The starting design is an antibody Fv directed at a VapC family toxin from a type II toxin-antitoxin system of Gracilinema caldarium.

Target: MIIVLDASAGIEIGLGRENSQRYRETLEKATKIITSDLYKAEVTNVLWKYVKEKLLNKDEALQRLQYCLNLIDEFIDIADNNYESLIESIR

Starting design: VH: QVQLQQSGAELVKPGASVKLSCTPSGFTSRRVKIQWVKQRPEQGLEWIGRINISNGNTKYDPKFQGKATITADTSSNTAYLQLSSLTSEDTAVYYCASADPLQYTGPALDYWGQGTTVTVSS VL: DIEMTQSPSSLGVSVGEKVTMSCKSSQNLNYGDFDTAYVAWYQQKPGQSPKLLIYWALLRASGVPDRFTGTGSGTDFTLTISSVKAEDLAVYYCQQKYNDLLTFGAGTKLELK

The two are predicted to dock like this:
């Protein structure tokens, strides 16, 4: 099973939020976890927002960022037709 | 405790192929990614590619496509680097490396194998 | 392809000196809108495997002495050794990861005068 993991789900897991365990259980079934090339920027911006709000310090945010990135097997260029074709095939 | 054990030195002839191995131990993560790095004598480090042992997913530096083939055996938890059509340019130490499997650490190459020396001589 | 340019290529120092070395990328390495980039620094002593010193440009790896400091973002990255010890004589490599491709700099050799 190929799973598409978006930034909101990645953050949910990376911060250990309420749905984190459910998302991790789903990811355990995956043979491959993919996302768009925007995922890196999106999760980074959310985590630095937490730093600005003093909910995380910088070191914690970088460690959480790394965890979010480690969830992904492949980043797909959004401009690449392969990403859209793959999303359609998974649905 | 975490270790990357690499196979022994290889002395090979030009035009042959060689297959190197890297076996991680002491990792708690199922999603270990093994990076392969080349270092020619008194030269810098060159990334070849990586594999996720759990699913066989690979990525290569384009200049090693056609030269290097990275595979894994999930039953033995071992990654392999095969080098084909060997020339003197392939004489190097080949390292496997991995990120710390503990959560919240980066895709840094935190653990390195001891290296495998490949010598291509006629 | 992303190039990582290290300078200087070699550096002669005395024990106790402060040392600074540079790594520049051919493009901005920041993730998102913040000054956050994945750059790592490695130490390699003669006959040994590389050892991770710094990751995420600024975080020290486990067991790395606090005399080693990483700074930088965007295109410009710096490794500083506040007071060199004889055991610090090595080649130092920077490394980036962007789009799951890794690139190493050519290295900076630190040697005694």
């Amino acid at each position: 099973m190929i799973i598409v993991l978006d930034a909101s789900a990645g953050i949910e897991i990376g911060l250990g939020r309420e749905n984190s365990q459910r998302y991790r259980e789903t990811l355990e079934k995956a043979t491959k976890i993919i996302t768009s090339d925007l995922y890196k920027a999106e999760v980074t911006n959310v985590l630095w927002k937490y730093v600005k709000e003093k909910l995380l310090n910088k070191d914690e945010a970088l460690q959480r960022l790394q965890y979010c990135l480690n969830l992904i097997d492949e980043f797909i260029d959004i401009a690449d037709n392969n990403y859209e074709s793959l999303i359609e095939s998974i649905r | 405790q975490v270790q990357l054990q690499q196979s022994g030195a290889e002395l090979v002839k030009p035009g042959a192929s060689v297959k190197l191995s890297c076996t991680p131990s002491g990792f708690t993560s199922r999603r270990v990614k093994i990076q392969w790095v080349k270092q020619r004598p008194e030269q810098g480090l060159e990334w070849i590619g990586r594999i996720n042992i759990s699913n066989g997913n690979t990525k290569y530096d384009p200049k090693f496509q056609g030269k290097a083939t990275i595979t894994a055996d999930t039953s033995s938890n071992t990654a392999y680097l095969q080098l084909s059509s060997l020339t003197s340019e392939d004489t190097a130490v080949y390292y496997c490396a991995s990120a710390d499997p503990l959560q919240y650490t980066g895709p840094a190459l935190d653990y390195w194998g001891q290296g495998t020396t490949v010598t291509v001589s006629s | 392809d992303i190039e990582m340019t290290q300078s200087p290529s070699s550096l002669g120092v005395s024990v106790g000196e402060k040392v600074t070395m540079s790594c520049k990328s051919s493009q901005n390495l920041n993730y998102g809108d913040f000054d956050t980039a994945y750059v790592a620094w490695y130490q390699q002593k003669p006959g040994q495997s590389p050892k991770l010193l710094i990751y995420w440009a600024l975080l020290r790896a486990s067991g790395v002495p606090d005399r080693f400091t990483g700074t930088g973002s965007g295109t410009d990255f710096t490794l500083t050794i506040s007071s060199v010890k004889a055991e610090d004589l090595a080649v130092y490599y920077c490394q980036q990861k962007y789009n799951d491709l890794l690139t190493f700099g050519a290295g900076t050799k630190l040697e005694l005068k």

Numbering runs sequentially along each chain. VH hydrogen-bonds to target Thr31, Asn70, Ile72 and Asp73, and its Tyr104 rests on target Gln63, Arg64 and Tyr67. VL covers the helical surface around target Thr44, Trp48 and Leu62, largely with aromatic side chains. All structures and binding outcomes here are predictions from modeled interfaces, not measurements. Each mutant is built on, and compared with, the best design so far, the incumbent.

The first mutant combines VH N57Y, VH Y104T and VL L59N. Asn57 grazes target Lys32, Asp73 and Glu74, Tyr104 lies as described, and Leu59 packs against target Asp59 and Leu62. The set is predicted to weaken binding sharply. No reliable pose emerges, although lost packing at 104 and 59 is a plausible cause.

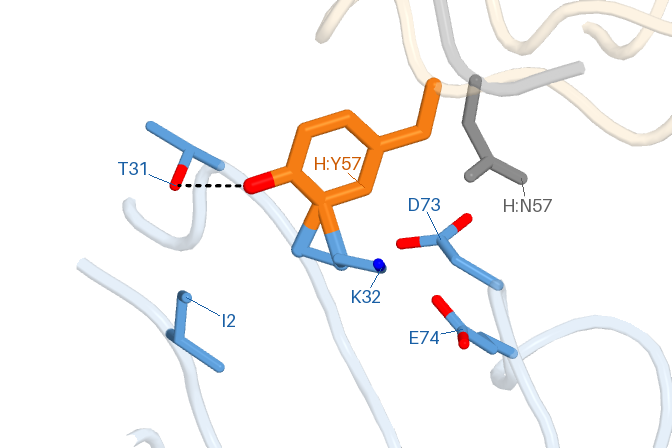
VH N57Y near target Lys32, Asp73 and Glu74, with the old side chain gray, the new one orange and target residues blue. These views use one predicted model apiece and draw its polar contacts as dashes; the text counts only contacts that most of the models share.

VL L58F and N99M replace a leucine that brushes target Lys58 and Leu62 and an asparagine hydrogen-bonded to target Lys40. Predicted binding is essentially unchanged, and the incumbent stays. Neither new residue holds a steady contact. VL Phe34 and Thr36 pick up target Lys58, perhaps offsetting the loss of the Lys40 bond and of VL Trp56's bond to target Gln66.

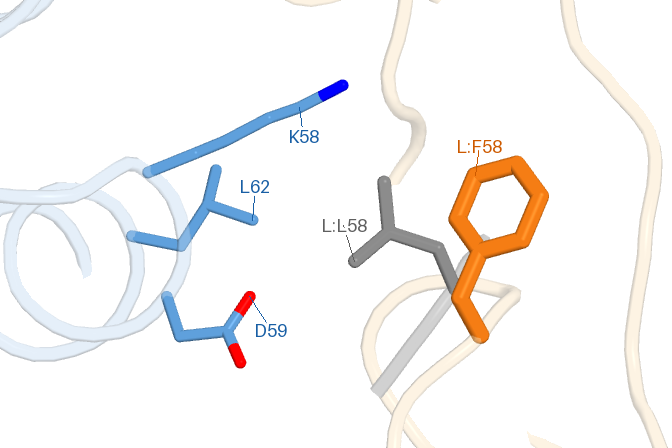
VL L58F beside target Lys58, Asp59 and Leu62.

VL G32V adds a side chain close to target Ala41, Thr44 and Asn45, while VL L59M alters the contact with target Asp59 and Leu62. Together they are predicted to weaken binding greatly. Both are modest chemical changes, and without a dependable pose the loss is unexplained.

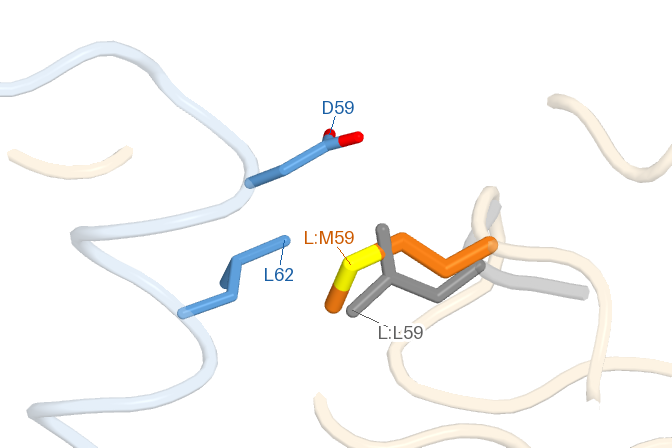
VL L59M, laid onto the incumbent's pose, by target Asp59 and Leu62.

In VL Y55T, L59R and N99H, the old residues respectively skim target Gln63, pack on target Asp59 and Leu62, and bond to target Lys40. A large weakening of binding is predicted. The complex cannot be placed confidently, but the chance to pair arginine with target Asp59 evidently does not rescue this combination.

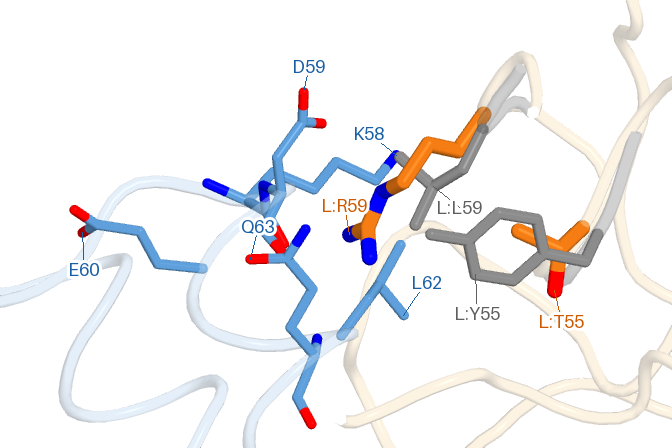
VL L59R and Y55T, laid onto the incumbent's pose, near target Asp59, Leu62 and Gln63.

VH Y104D, VH G106R and VL N99E put charges in place of the ring on target Gln63, Arg64 and Tyr67, a glycine just reaching target Gln66, and the partner of target Lys40. This mutant is predicted to weaken binding. Its pose is uncertain, though aspartate is unlikely to replace the tyrosine's broad packing surface.

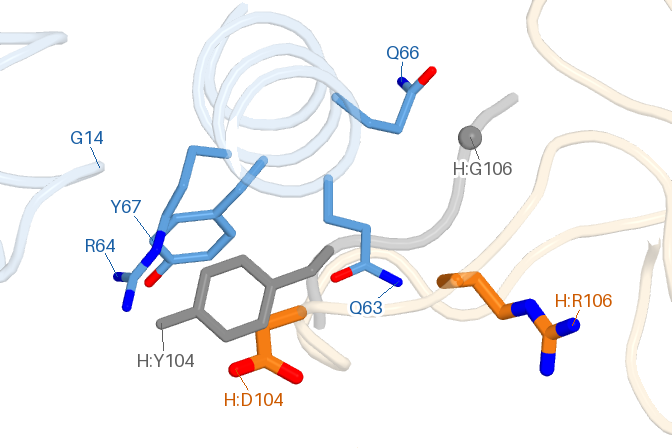
VH Y104D and G106R, laid onto the incumbent's pose, near target Gln63, Arg64, Gln66 and Tyr67.

VL Y31S and Y55T shrink a tyrosine lying against target Lys40, Thr44 and Leu69 and a framework tyrosine at the edge of target Gln63. The pair is predicted to weaken binding severely. No trustworthy pose results; the losses could be interface packing at 31, loop support at 55, or both.

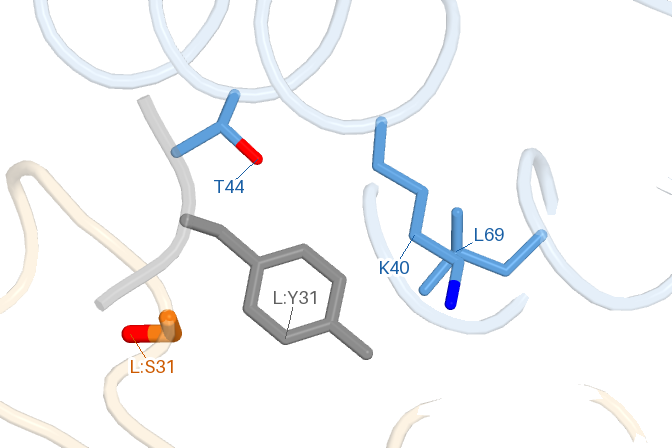
VL Y31S beside target Lys40, Thr44 and Leu69.

The next substitutions are VH K33R, A99H and T105P. Lys33 bonds to the backbone of target Ile72, Ala99 has no steady contact, and the Thr105 backbone bonds to target Asn70. The trio is predicted to strengthen binding and becomes the incumbent. Arg33 forms a salt bridge with target Asp73 and bonds to the Asn70 backbone, His99 packs against and bonds to Asn70, and Pro105 meets target Gln63. VH Arg31 and Leu102 also gain target Glu28. The longer polar side chains probably engage groups that were out of reach, although no substitution is tested alone.

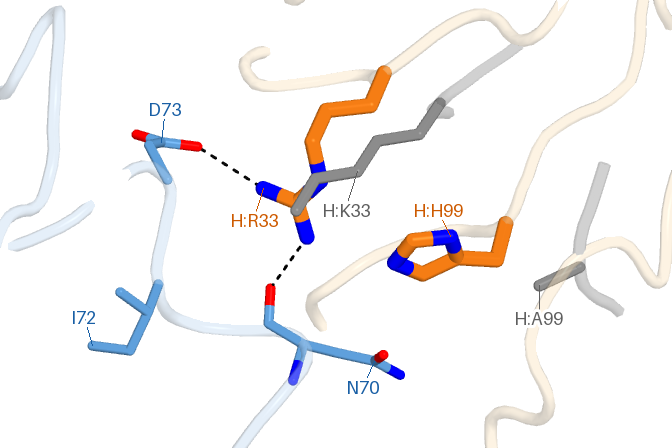
VH K33R and A99H with target Asn70, Ile72 and Asp73.

VH P101S and VL Y31F change residues that now pack on target Asn70 and Lys40, respectively. Here the prediction is weaker binding. Ser101 only skims its neighbors, Phe31 contacts target Leu65 and Leu69 instead, and VH Arg31 loses its salt bridge to target Glu28. A looser CDR-H3 or the missing tyrosine hydroxyl could be responsible.

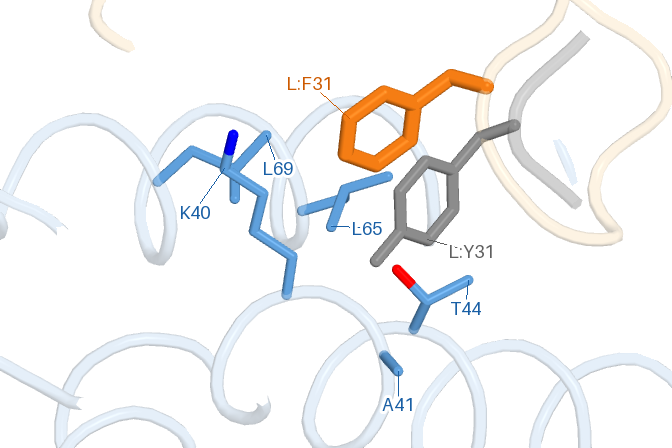
VL Y31F among target Lys40, Thr44, Leu65 and Leu69.

VL W56L and L59Q replace an indole that covers target Leu62, Leu65 and Gln66, also bonding to the last, and a leucine against target Asp59. Binding is predicted to weaken markedly. There is no credible pose, but leucine has neither the indole's area nor its hydrogen-bond donor, which may contribute.

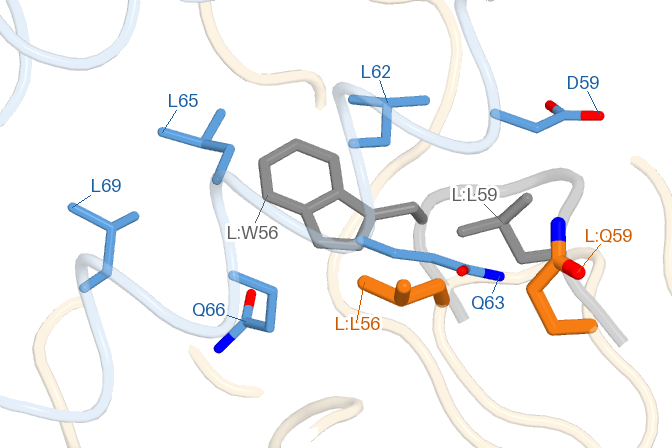
VL W56L and L59Q near target Asp59, Leu62, Leu65 and Gln66.

VH R30H and R31E act on CDR-H1. Arg30 hydrogen-bonds with target Glu28, while Arg31 forms salt bridges to target Glu28 and Asp73, packs on Ile33 and bonds to the Leu71 backbone. The mutant is predicted to weaken binding substantially. Its placement is unresolved, but repulsion between glutamate and these acidic residues is a likely factor.

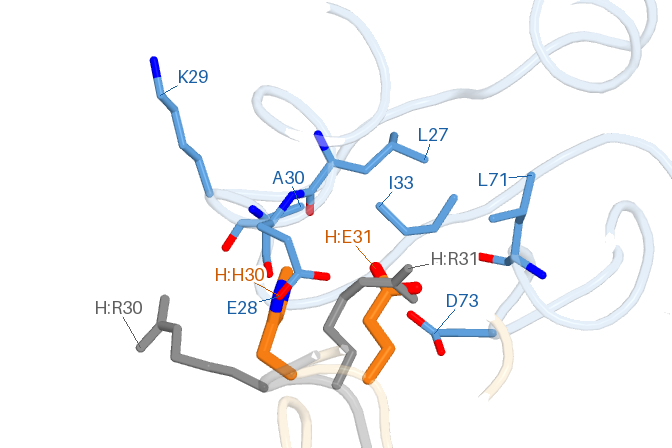
VH R31E and R30H, laid onto the incumbent's pose, near target Glu28, Ile33 and Asp73.

VL Y31R and D35W replace the ring on target Lys40 and an aspartate whose backbone bonds to target Lys58. Much weaker binding is predicted, with no settled pose. Arginine may be repelled by Lys40, and tryptophan may crowd the loop.

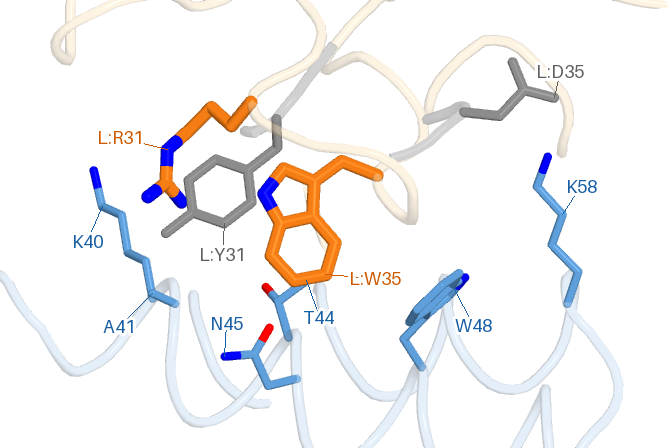
VL Y31R and D35W, laid onto the incumbent's pose, near target Lys40, Trp48 and Lys58.

VH R30T, R31K and R33H exchange the arginines that engage target Glu28, Asn70 and Asp73. They are predicted to weaken binding. Thr30 still bonds to target Glu28, Lys31 turns to the backbone of target Glu28 and Ala30, and His33 bonds to target Asp73. These residues no longer form salt bridges, suggesting that positive charge helps only with suitable reach and geometry.

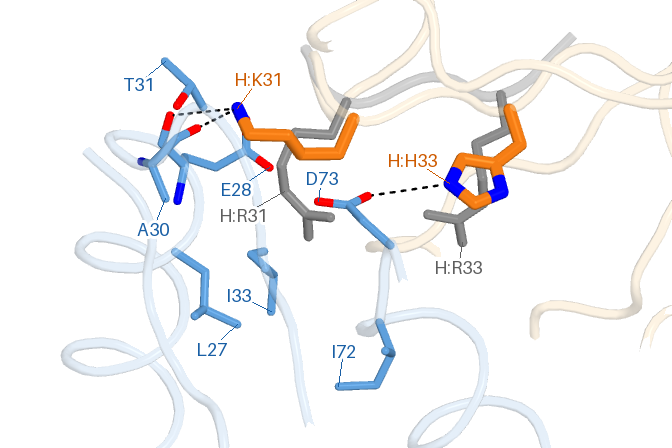
VH R31K and R33H near target Glu28, Ala30 and Asp73.

VH N55S shortens a residue that bonds to the target Thr31 backbone and packs on Thr31 and Lys32; VL T36V removes a hydroxyl beside target Leu62. This pair is predicted to strengthen binding and is carried forward. Ser55 retains only Lys32, while Val36 touches both target Trp48 and Leu62. Valine plausibly suits this nonpolar patch better, though new packing of VH Asn57 on target Lys32 and VL Phe34 on target Asn45 may also help.

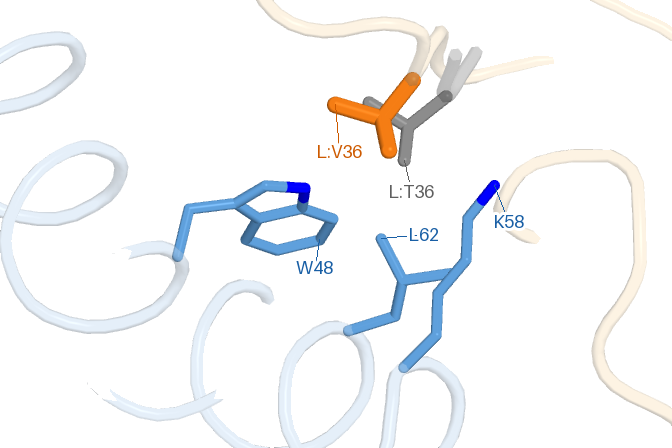
VL T36V beside target Trp48 and Leu62.

VH S54Y and G106P alter a serine that touches target Thr31 and bonds to its backbone, and a glycine whose backbone bonds to target Asn70. The result is a predicted weakening of binding. Tyr54 packs on Thr31 and Pro106 on target Gln63, Gln66 and Tyr67, but both hydrogen bonds vanish, as do the links from VH Arg30 and Arg31 to target Glu28. Added packing apparently fails to compensate.

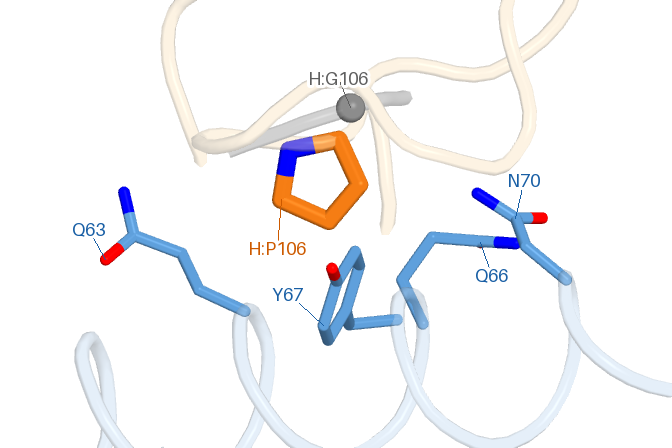
VH G106P near target Gln63, Gln66, Tyr67 and Asn70.

VL G32L and F34L change a glycine without steady contacts and a ring on target Thr44, Asn45 and Trp48. The mutant is predicted to strengthen binding and replaces the incumbent. Leu32 packs on Thr44, Leu34 keeps Trp48, and VL Tyr31 gains packing and a hydrogen bond with Thr44. Redistributing bulk probably seats CDR-L1 better. Since G32V, in different company, fared poorly, enlarging position 32 is no guarantee.

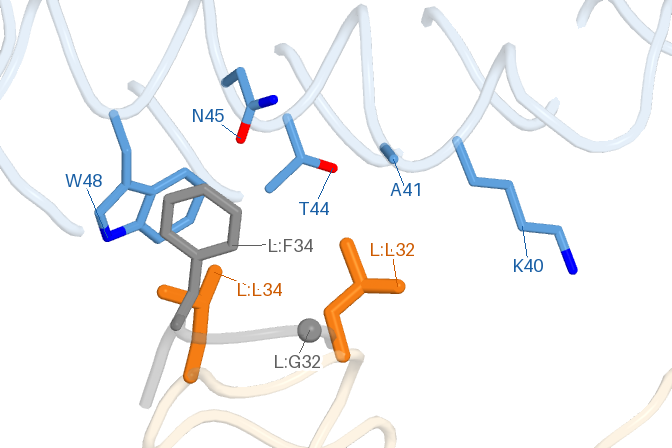
VL F34L and G32L near target Thr44, Asn45 and Trp48.

This mutant is the best overall, with a confidently modeled interface and far stronger predicted binding than the start. It carries VH K33R, N55S, A99H and T105P, and VL G32L, F34L and T36V.

Final design: VH: QVQLQQSGAELVKPGASVKLSCTPSGFTSRRVRIQWVKQRPEQGLEWIGRINISSGNTKYDPKFQGKATITADTSSNTAYLQLSSLTSEDTAVYYCASHDPLQYPGPALDYWGQGTTVTVSS VL: DIEMTQSPSSLGVSVGEKVTMSCKSSQNLNYLDLDVAYVAWYQQKPGQSPKLLIYWALLRASGVPDRFTGTGSGTDFTLTISSVKAEDLAVYYCQQKYNDLLTFGAGTKLELK

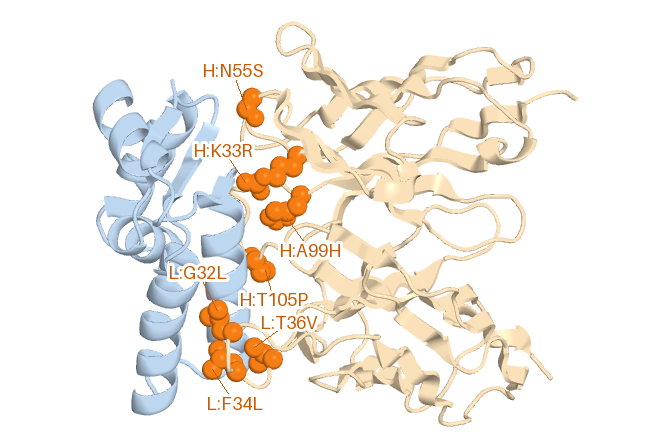
The final complex, with the target pale blue, the binder pale orange and side chains that differ from the start as orange spheres.

The predictions favor a polar VH surface and a largely nonpolar VL surface. In VH, they favor arginines at 31 and 33 for target Glu28 and Asp73, a small hydroxyl at 54 for the Thr31 backbone, His99, Pro101 and Gly106 around Asn70, and an aromatic ring at 104 over Gln63, Arg64 and Tyr67. In VL, they favor Tyr31 and Leu32 on target Thr44, aliphatic residues at 34 and 36 by Trp48 and Leu62, and Trp56 and Leu59 along the Leu62 helix. They disfavor acidic residues facing Glu28 and Asp73, shrinking the tyrosines or tryptophan, and trading VH hydrogen bonds for bulk. Every mutant replacing VL Leu59 also fares poorly, but because substitutions always come in groups, these preferences remain inferences.